Biochemist: The target is pyridoxal phosphate homeostasis protein from a Hydrogenedentes bacterium: MKMTNKENIKKNLEVIKEKIENARKKSGITEQEITIVAVTKTATIEDVQIVYDLGIRHFGENRIELALEKIKNSPADTQWHMIGTIQRKKIPLILQNCKFVDSVDRVEVAETIQKRITKDNLEKIPILIQLNISGEETKHGFSLSEFEEIYEKIKKFDTLYIRGLMTIAPINANEKVLRQIFGTMRNIAEKYQLKTLSMGMSDDYEIAIEEGATEIRLGRAIFR

The starting nanobody, numbered sequentially rather than by an antibody scheme, is: QVQLVESGGGLVQPGGSLRLSCAASGFILSNYDLYWVRQAPGKGPEWLSHMMGGPGLKKYTDSVKGRFTISRDNAKNTLYLQMNSLKPDDTAVYYCVAQTNGYLSKEYWGQGTQVTVSS

The two are predicted to dock like this:
């Protein structure tokens, strides 16, 4: 007999819960709290309802224009994160539909958000600054060397609340490389007193948690 | 033990104002995502306002924006909803909700307080 989609997702979340708890113990951070951001790019509206019923409240989408039906049909207590590359022309749509913007990777993106919130008299929005620690030229995010300068620029925008940092580790990075990247993110967050570290995805979230992640972004691990 | 207790409801004429309170015990209110929800007879719940845990950033549904204000007093561990320019359509039982932190969330609901807007 074939397992239902709901039964499969529930089983996957039980596995994820156990792995989170094991990684939290290894971290040595006694008050570390972990938020799962369910990545819904391949999930249906039904899939969103299933994980919501199991206790997920945070959801992430890469392309806001493709997420609108899911957001419209989601319960009102869901919290949607923009986690993909931001096109400036889509910022009005992002601000209308997302409670979080986790992928600020250019000063002009932050500036456009500031201008739009001011123009429309909207509420402040929480953001994460995306860093590219590995130095991959094809990856989005600010380099480590430019962070101090761009942080001071973005901090001056009074419609943005810098809640923390985000990064995406390289594909196929080994454990040593992952710990160096995630450890660097933790050190920066501590230096700037930033509480949120969004790092770790389906293949590396256990190591990310051990290195101090507070948010993990899971798609395949939940829905496959 | 986590507990939320709403108060401040009552009968008010259209155009009037009320301030609802939600007193929390057993947890620190400012650490949680907080909501006001109302339910009118024969209708589903309407989630009116959200206050983000920590910094307290606020959002409102269109039906109450500009008329209702969510706020929090950390010293009293109490959430508030200031309701102005009340309309008959605002008649409902009003609940506060605390959404817990962690990878899976639970939501704790108060008992509700009745608001009736009638001439």
């Amino acid at each position: 007999m074939k397992m239902t989609n709901k039964e499969n997702i529930k089983k996957n979340l039980e596995v994820i819960k156990e792995k989170i708890e094991n990684a939290r113990k290894k971290s040595g951070i006694t008050e570390q709290e972990i938020t799962i951001v369910a990545v819904t790019k391949t999930a249906t509206i039904e899939d969103v309802q299933i994980v919501y019923d199991l206790g997920i409240r945070h959801f992430g989408e890469n392309r806001i224009e493709l997420a609108l039906e899911k957001i419209k049909n989601s319960p009102a207590d869901t919290q949607w994160h923009m986690i993909g590359t931001i096109q400036r022309k889509k910022i009005p749509l992002i601000l209308q539909n997302c409670k979080f913007v986790d992928s600020v990777d250019r000063v002009e993106v932050a500036e456009t958000i500031q201008k739009r919130i001011t123009k429309d008299n909207l509420e402040k929005i929480p953001i994460l600054i995306q860093l590219n620690i590995s130095g991959e030229e094809t990856k989005h995010g600010f380099s480590l060397s430019e962070f101090e300068e761009i942080y001071e620029k973005i901090k001056k925008f009074d419609t943005l609340y810098i809640r923390g940092l985000m990064t995406i580790a390289p594909i196929n990075a080994n454990e040593k490389v992952l710990r160096q990247i995630f450890g660097t993110m933790r050190n920066i967050a501590e230096k700037y007193q930033l509480k949120t570290l969004s790092m770790g995805m389906s293949d590396d979230y256990e190591i990310a948690i051990e290195e101090g992640a507070t948010e993990i972004r899971l798609g395949r691990a939940i829905f496959r | 033990q986590v507990q939320l207790v709403e108060s401040g409801g009552g009968l008010v004429q259209p155009g009037g104002s009320l301030r609802l309170s939600c007193a929390a015990s057993g947890f620190i209110l400012s650490n949680y995502d907080l909501y006001w929800v109302r339910q009118a007879p024969g209708k589903g719940p309407e989630w009116l306002s959200h206050m983000m845990g920590g910094p307290g950033l606020k959002k409102y549904t269109d039906s109450v924006k500009g008329r209702f204000t969510i706020s929090r007093d950390n010293a009293k561990n109490t959430l508030y909803l200031q309701m102005n320019s009340l309309k008959p359509d605002d008649t409902a039982v009003y609940y506060c909700v605390a959404q817990t932190n962690g990878y899976l969330s639970k939501e704790y609901w108060g008992q509700g307080t009745q608001v009736t807007v009638s001439s």

Structural biologist: Every structure and binding outcome we discuss is computed, not measured.

Biochemist: Following Tyr35Gln + Leu104His, how does the nanobody's binding compare with the starting design's?

Structural biologist: It is predicted to bind far worse, with no reliable pose. In the parent sequence, Tyr35 in CDR1 lies against target Asp77 and hydrogen bonds to its backbone, while Leu104 in CDR3 rests on the target loop at Gly55 and Ile56. Glutamine may lack the ring's reach, and histidine may be too polar for that patch. Either could be responsible.

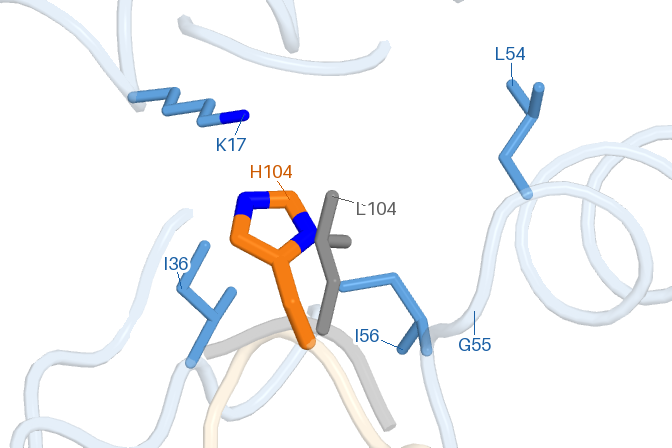
Leu104His overlaid on the parent's pose near target Gly55 and Ile56, with the old side chain gray, the new one orange and target residues blue. Here and below, any dashes link polar atoms that lie close in one sampled model; the text goes by what most predictions agree on, which may be fewer bonds.

Biochemist: How does Asp33His + Lys58Tyr compare with the parent sequence in affinity?

Structural biologist: It falls far short in the prediction. Asp33 in CDR1 hydrogen bonds to Gln79 on a target strand, whereas Lys58 in CDR2 only grazes target Glu123. The variant has no dependable placement. I suspect the ring at 33 disrupts the hydrogen bond, but this round cannot separate the substitutions.

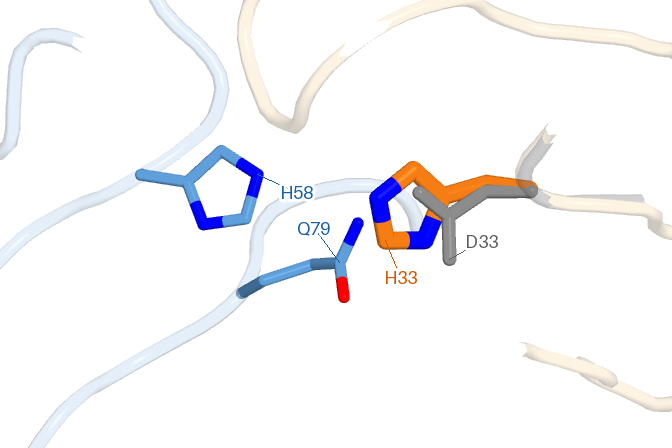
Asp33His overlaid on the parent's pose beside target His58 and Gln79.

Biochemist: Pick the word for Gln99Glu: stronger or weaker binding?

Structural biologist: Much weaker, as modelled, and its position on the target becomes uncertain. The nanobody's Gln99, in CDR3, leans on target Arg57 and hydrogen bonds to target Gln79 and the Asp77 backbone. Glutamate could pair with the arginine, but it cannot donate hydrogen bonds, and it adds negative charge where the nanobody's Glu107 already sits close to Asp77. That crowding of acids may be the problem in this sequence.

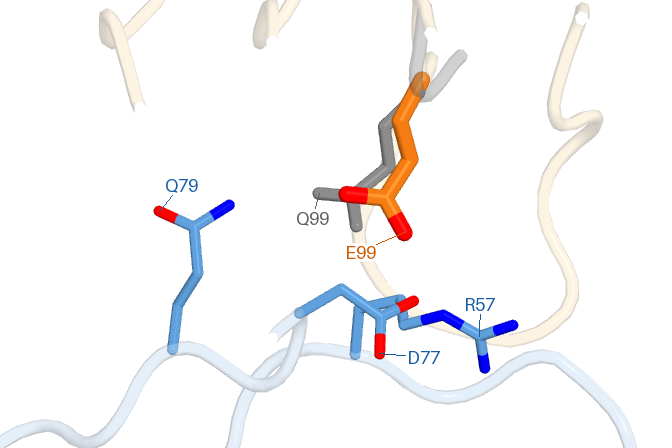
Gln99Glu overlaid on the parent's pose among target Arg57, Asp77 and Gln79.

Biochemist: Rate Asp33Ile as positive, negative or null for affinity.

Structural biologist: Strongly negative, by prediction. Isoleucine cannot replace the aspartate's hydrogen bond to target Gln79, and no convincing complex emerges. As this substitution stands alone, it suggests that a small polar partner for Gln79 matters.

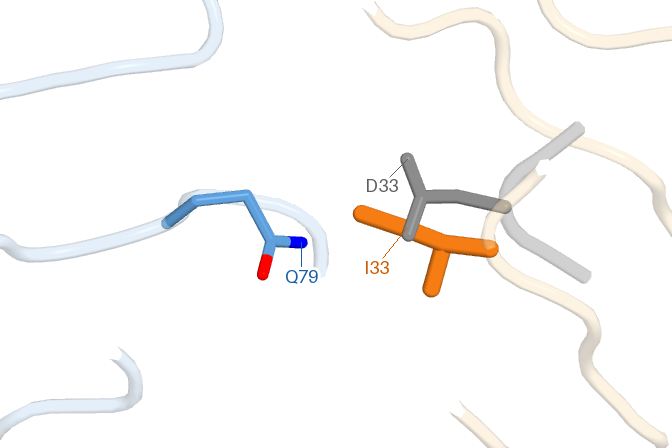
Asp33Ile beside target Gln79.

Biochemist: After Tyr103Leu, how does binding compare?

Structural biologist: It is expected to be worse. Tyr103 in CDR3 packs against Lys17, Ile20 and Glu21 on a target helix and Ile36 on a strand, and hydrogen bonds to Glu21. Leucine keeps the packing on Lys17, Ile20 and Ile36, along with a backbone hydrogen bond to target Ile34, but loses Glu21 altogether. An aliphatic side chain evidently fits, and the lost contact probably accounts for the cost here.

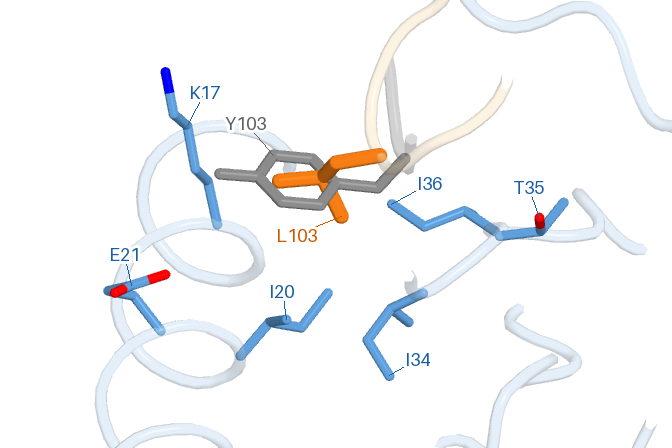
Tyr103Leu among target Lys17, Ile20, Glu21, Ile34 and Ile36.

Biochemist: Where does His50Asn + Met52Phe stand against the parent sequence?

Structural biologist: Far behind in predicted affinity. Both positions are in CDR2. His50 packs against target Lys99 and hydrogen bonds to it, and Met52 lies on target Phe100 and Pro126. The variant finds no trustworthy pose. Asparagine offers less surface than histidine, and a rigid phenyl ring may not settle where flexible methionine does, though I cannot apportion the loss.

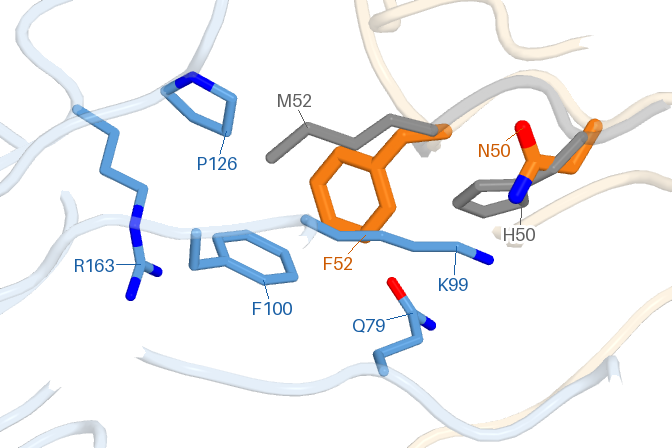
His50Asn + Met52Phe overlaid on the parent's pose near target Lys99, Phe100 and Pro126.

Biochemist: Is Glu107Trp stronger or weaker?

Structural biologist: Much weaker in the prediction, with no settled docking. Glu107 in CDR3 forms a salt bridge with target Arg57, although it also lies near the like-charged Asp77. Tryptophan removes both the attraction and the repulsion, so I infer that a bulky, largely nonpolar ring suits this charged spot poorly.

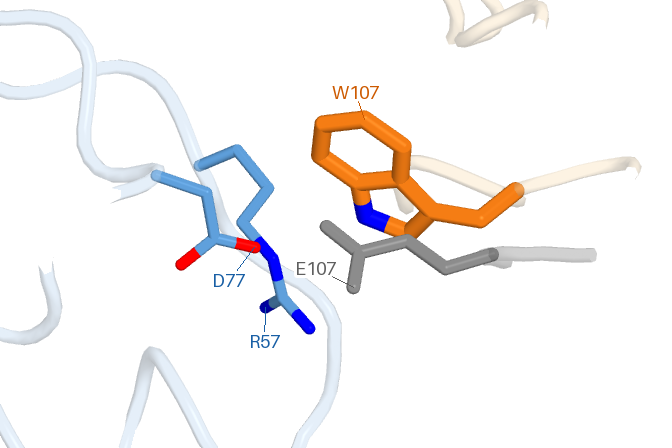
Glu107Trp beside target Arg57 and Asp77.

Biochemist: Is Asp33Ala + Tyr35Lys + His50Asp positive, negative or null?

Structural biologist: Strongly negative, most likely, as the prediction cannot place it with confidence. Lysine and aspartate might seem to complement target Asp77 and Lys99, but they replace rings that both pack and hydrogen bond there. Alanine also gives up the bond to target Gln79. Any of these losses could be decisive.

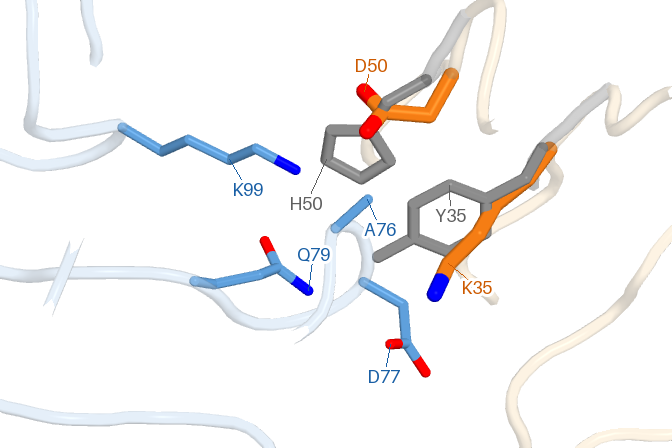
Tyr35Lys + His50Asp overlaid on the parent's pose near target Ala76, Asp77, Gln79 and Lys99.

Biochemist: Following Ile28Thr, how does the nanobody bind?

Structural biologist: Comparably, according to the prediction. Neither side chain at this CDR1 position makes a lasting contact with the target. Elsewhere, the nanobody's Lys59 stops packing on target Lys99, at no apparent cost. The starting design remains the parent sequence.

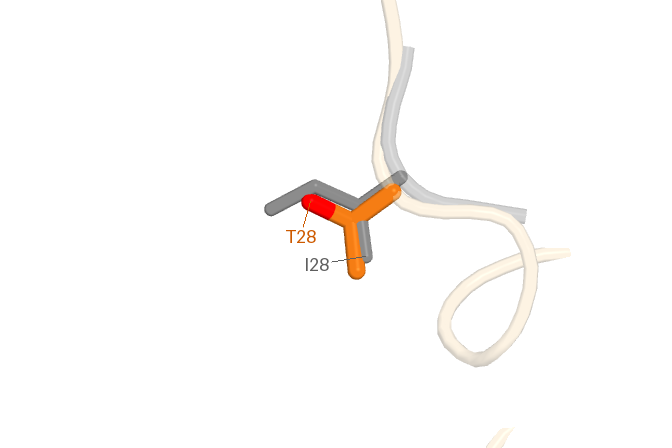
Ile28Thr, with no target residue close enough to draw.

Biochemist: How does Pro55Phe + Gln99Leu + Gly102Ser compare in affinity?

Structural biologist: It is predicted to fall far short, and its pose is unresolved. Pro55 in CDR2 rests on target Tyr161, and Gly102 in CDR3 brushes target Ile34 and Thr35. Replacing proline or glycine can reshape a loop, while leucine at 99 puts a nonpolar group among target Arg57, Asp77 and Gln79. These are all plausible causes, and none is isolated.

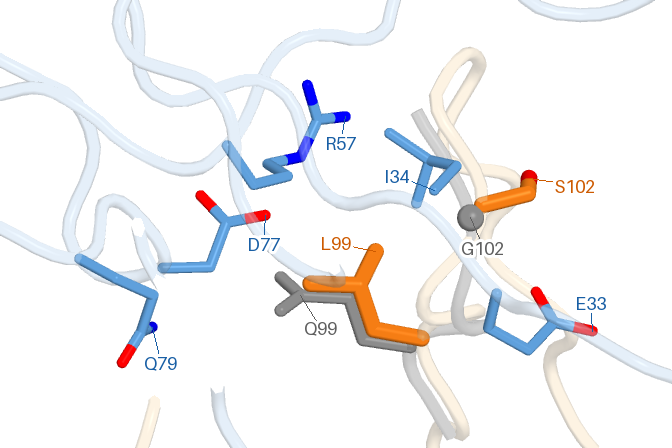
Gln99Leu + Gly102Ser near target Glu33, Ile34, Arg57, Asp77 and Gln79.

Biochemist: Stronger or weaker for Lys58Thr?

Structural biologist: Stronger, as computed. Threonine only skims target Glu123, just as lysine does, so the contacts do not explain the gain. This variant becomes the parent sequence.

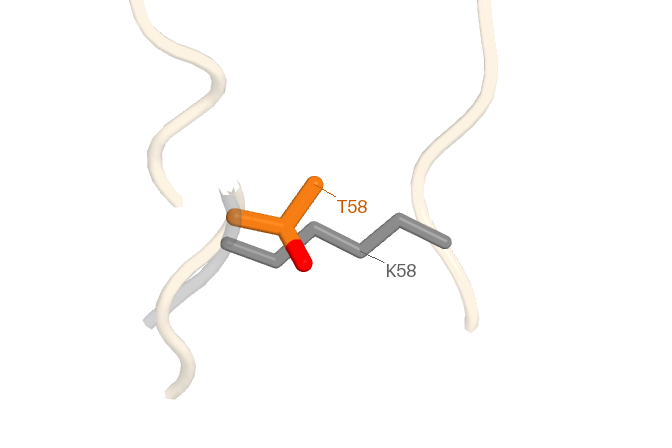
Lys58Thr, with no target residue close enough to draw.

Biochemist: Rate Gln99Glu + Tyr103Ile + Glu107Gln for affinity.

Structural biologist: Positive, by prediction, and all three substitutions carry forward. The nanobody's Glu99 gives up the glutamine's hydrogen bonds but forms a salt bridge with target Arg57, packing on it and on Asp77, whose like charge remains close. Gln107 surrenders its own salt bridge to Arg57 and hydrogen bonds to Asp77 instead. Ile103 keeps the packing on target Lys17, Ile20 and Ile36 but loses its contacts with Glu21 and Ile34, hydrogen bonds included. The nanobody's Met52 also gains contact with target Lys99.

Since Gln99Glu alone is predicted to be so damaging, context clearly matters. My inference is that this patch accepts an acid at 99 or 107, but not at both. No variant isolates that swap, however, or shows whether Ile103 helps.

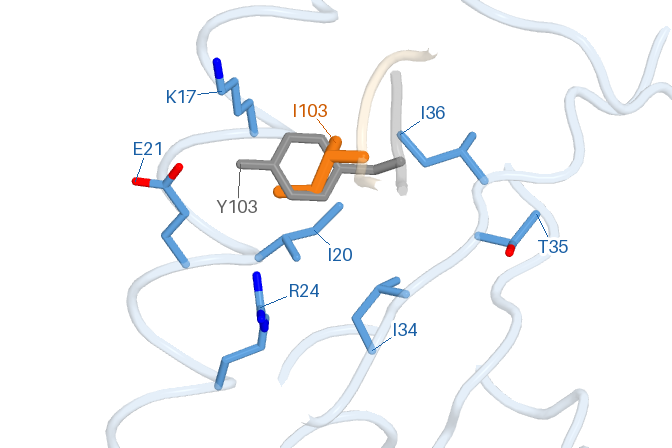
Tyr103Ile among target Lys17, Ile20, Glu21, Ile34 and Ile36.

Biochemist: After Leu29Ile + Gly53Ala, how does binding compare with that parent sequence?

Structural biologist: It is predicted to be better, so both are kept. Neither position 29 in CDR1 nor 53 in CDR2 holds a steady target contact before or after, and a backbone hydrogen bond from the nanobody's Tyr60 to target Glu123 disappears. The loops may be better supported, but the contacts offer no explanation.

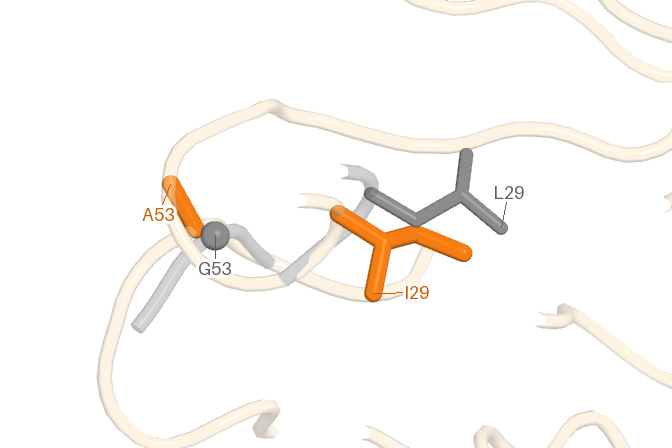
Leu29Ile + Gly53Ala, with no target residue close enough to draw.

Biochemist: Where does Gly102Leu + Gln107His stand?

Structural biologist: Far below the parent sequence in predicted affinity, with no credible pose. Gly102 passes lightly by target Glu33 and Ile34, where leucine might crowd the target or strain CDR3. Histidine may fail to reproduce Gln107's hydrogen bond to target Asp77. Either could do the damage.

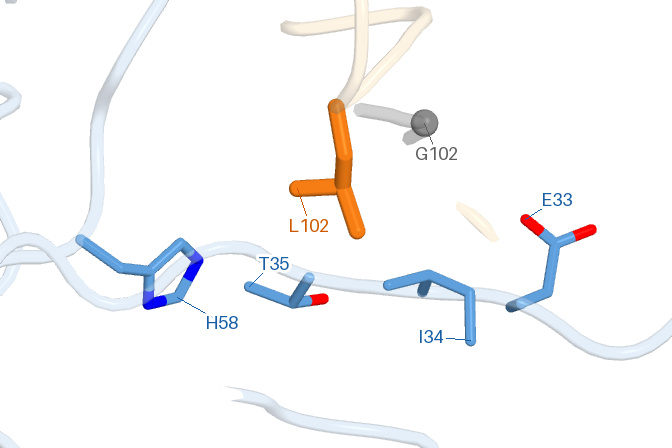
Gly102Leu overlaid on the parent's pose near target Glu33, Ile34, Thr35 and His58.

Biochemist: Is Pro55Thr + Leu57Gln stronger or weaker?

Structural biologist: Much weaker, as modelled, and again without a reliable placement. The nanobody's Pro55 and Leu57 in CDR2 both pack on target Tyr161, and Leu57 also covers target Lys124 and Pro126. Polar replacements probably suit this largely nonpolar surface poorly, though their separate effects are unknown. Neither is kept.

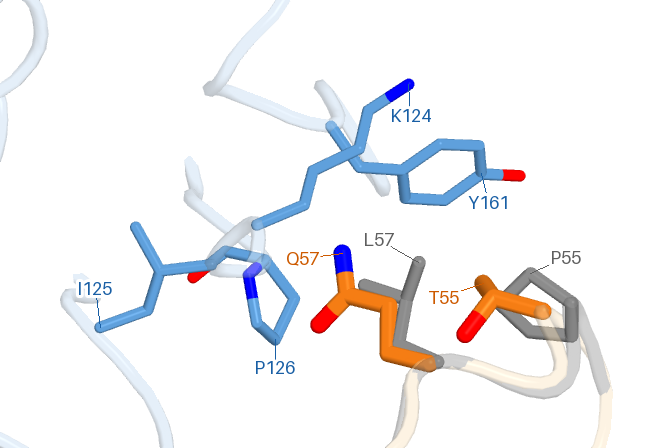
Pro55Thr + Leu57Gln overlaid on the parent's pose near target Lys124, Pro126 and Tyr161.

Biochemist: Which design is best overall?

Structural biologist: The one carrying Leu29Ile + Gly53Ala + Lys58Thr + Gln99Glu + Tyr103Ile + Glu107Gln. It has a confidently modelled interface and is predicted to bind far better than the starting design. Its sequence is: QVQLVESGGGLVQPGGSLRLSCAASGFIISNYDLYWVRQAPGKGPEWLSHMMAGPGLTKYTDSVKGRFTISRDNAKNTLYLQMNSLKPDDTAVYYCVAETNGILSKQYWGQGTQVTVSS

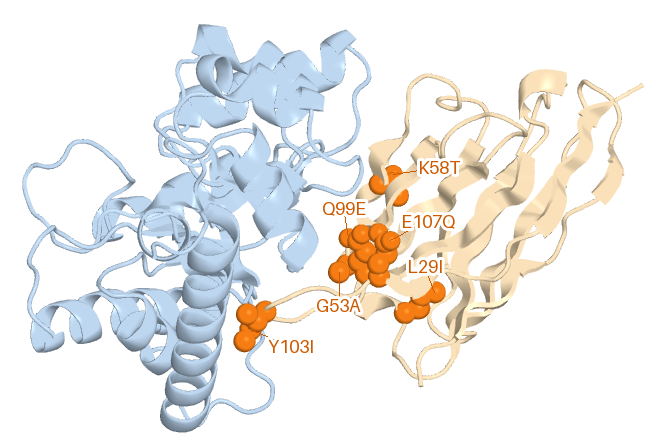
The final complex, with the target pale blue, the nanobody pale orange and side chains that differ from the start as orange spheres.

Biochemist: What does this target want from a binder?

Structural biologist: The predictions favor a polar center with nonpolar packing on either side. In the center, the nanobody's Asp33 hydrogen bonds to target Gln79, Tyr35 and framework Trp47 lie against target Asp77, and His50 engages target Lys99. Target Arg57 and Asp77 appear to suit a single acid across nanobody positions 99 and 107, with Glu99 and Gln107 in the best design.

On one side, the nanobody's Met52, Pro55 and Leu57 cover the surface around target Pro126 and Tyr161. On the other, a hydrophobic residue at 103 meets target Lys17, Ile20 and Ile36, while Leu104 and the Ser105 backbone hold the target loop at Gly55. Thr58, and Ile29 together with Ala53, are favored for reasons the contacts do not reveal.

The predictions argue against a nonpolar residue at 33, acids at both 99 and 107, and tryptophan at 107. They also caution against replacing Tyr35, His50 or Gly102 and against polar residues at 55, 57 or 104, though that evidence comes only from combined substitutions.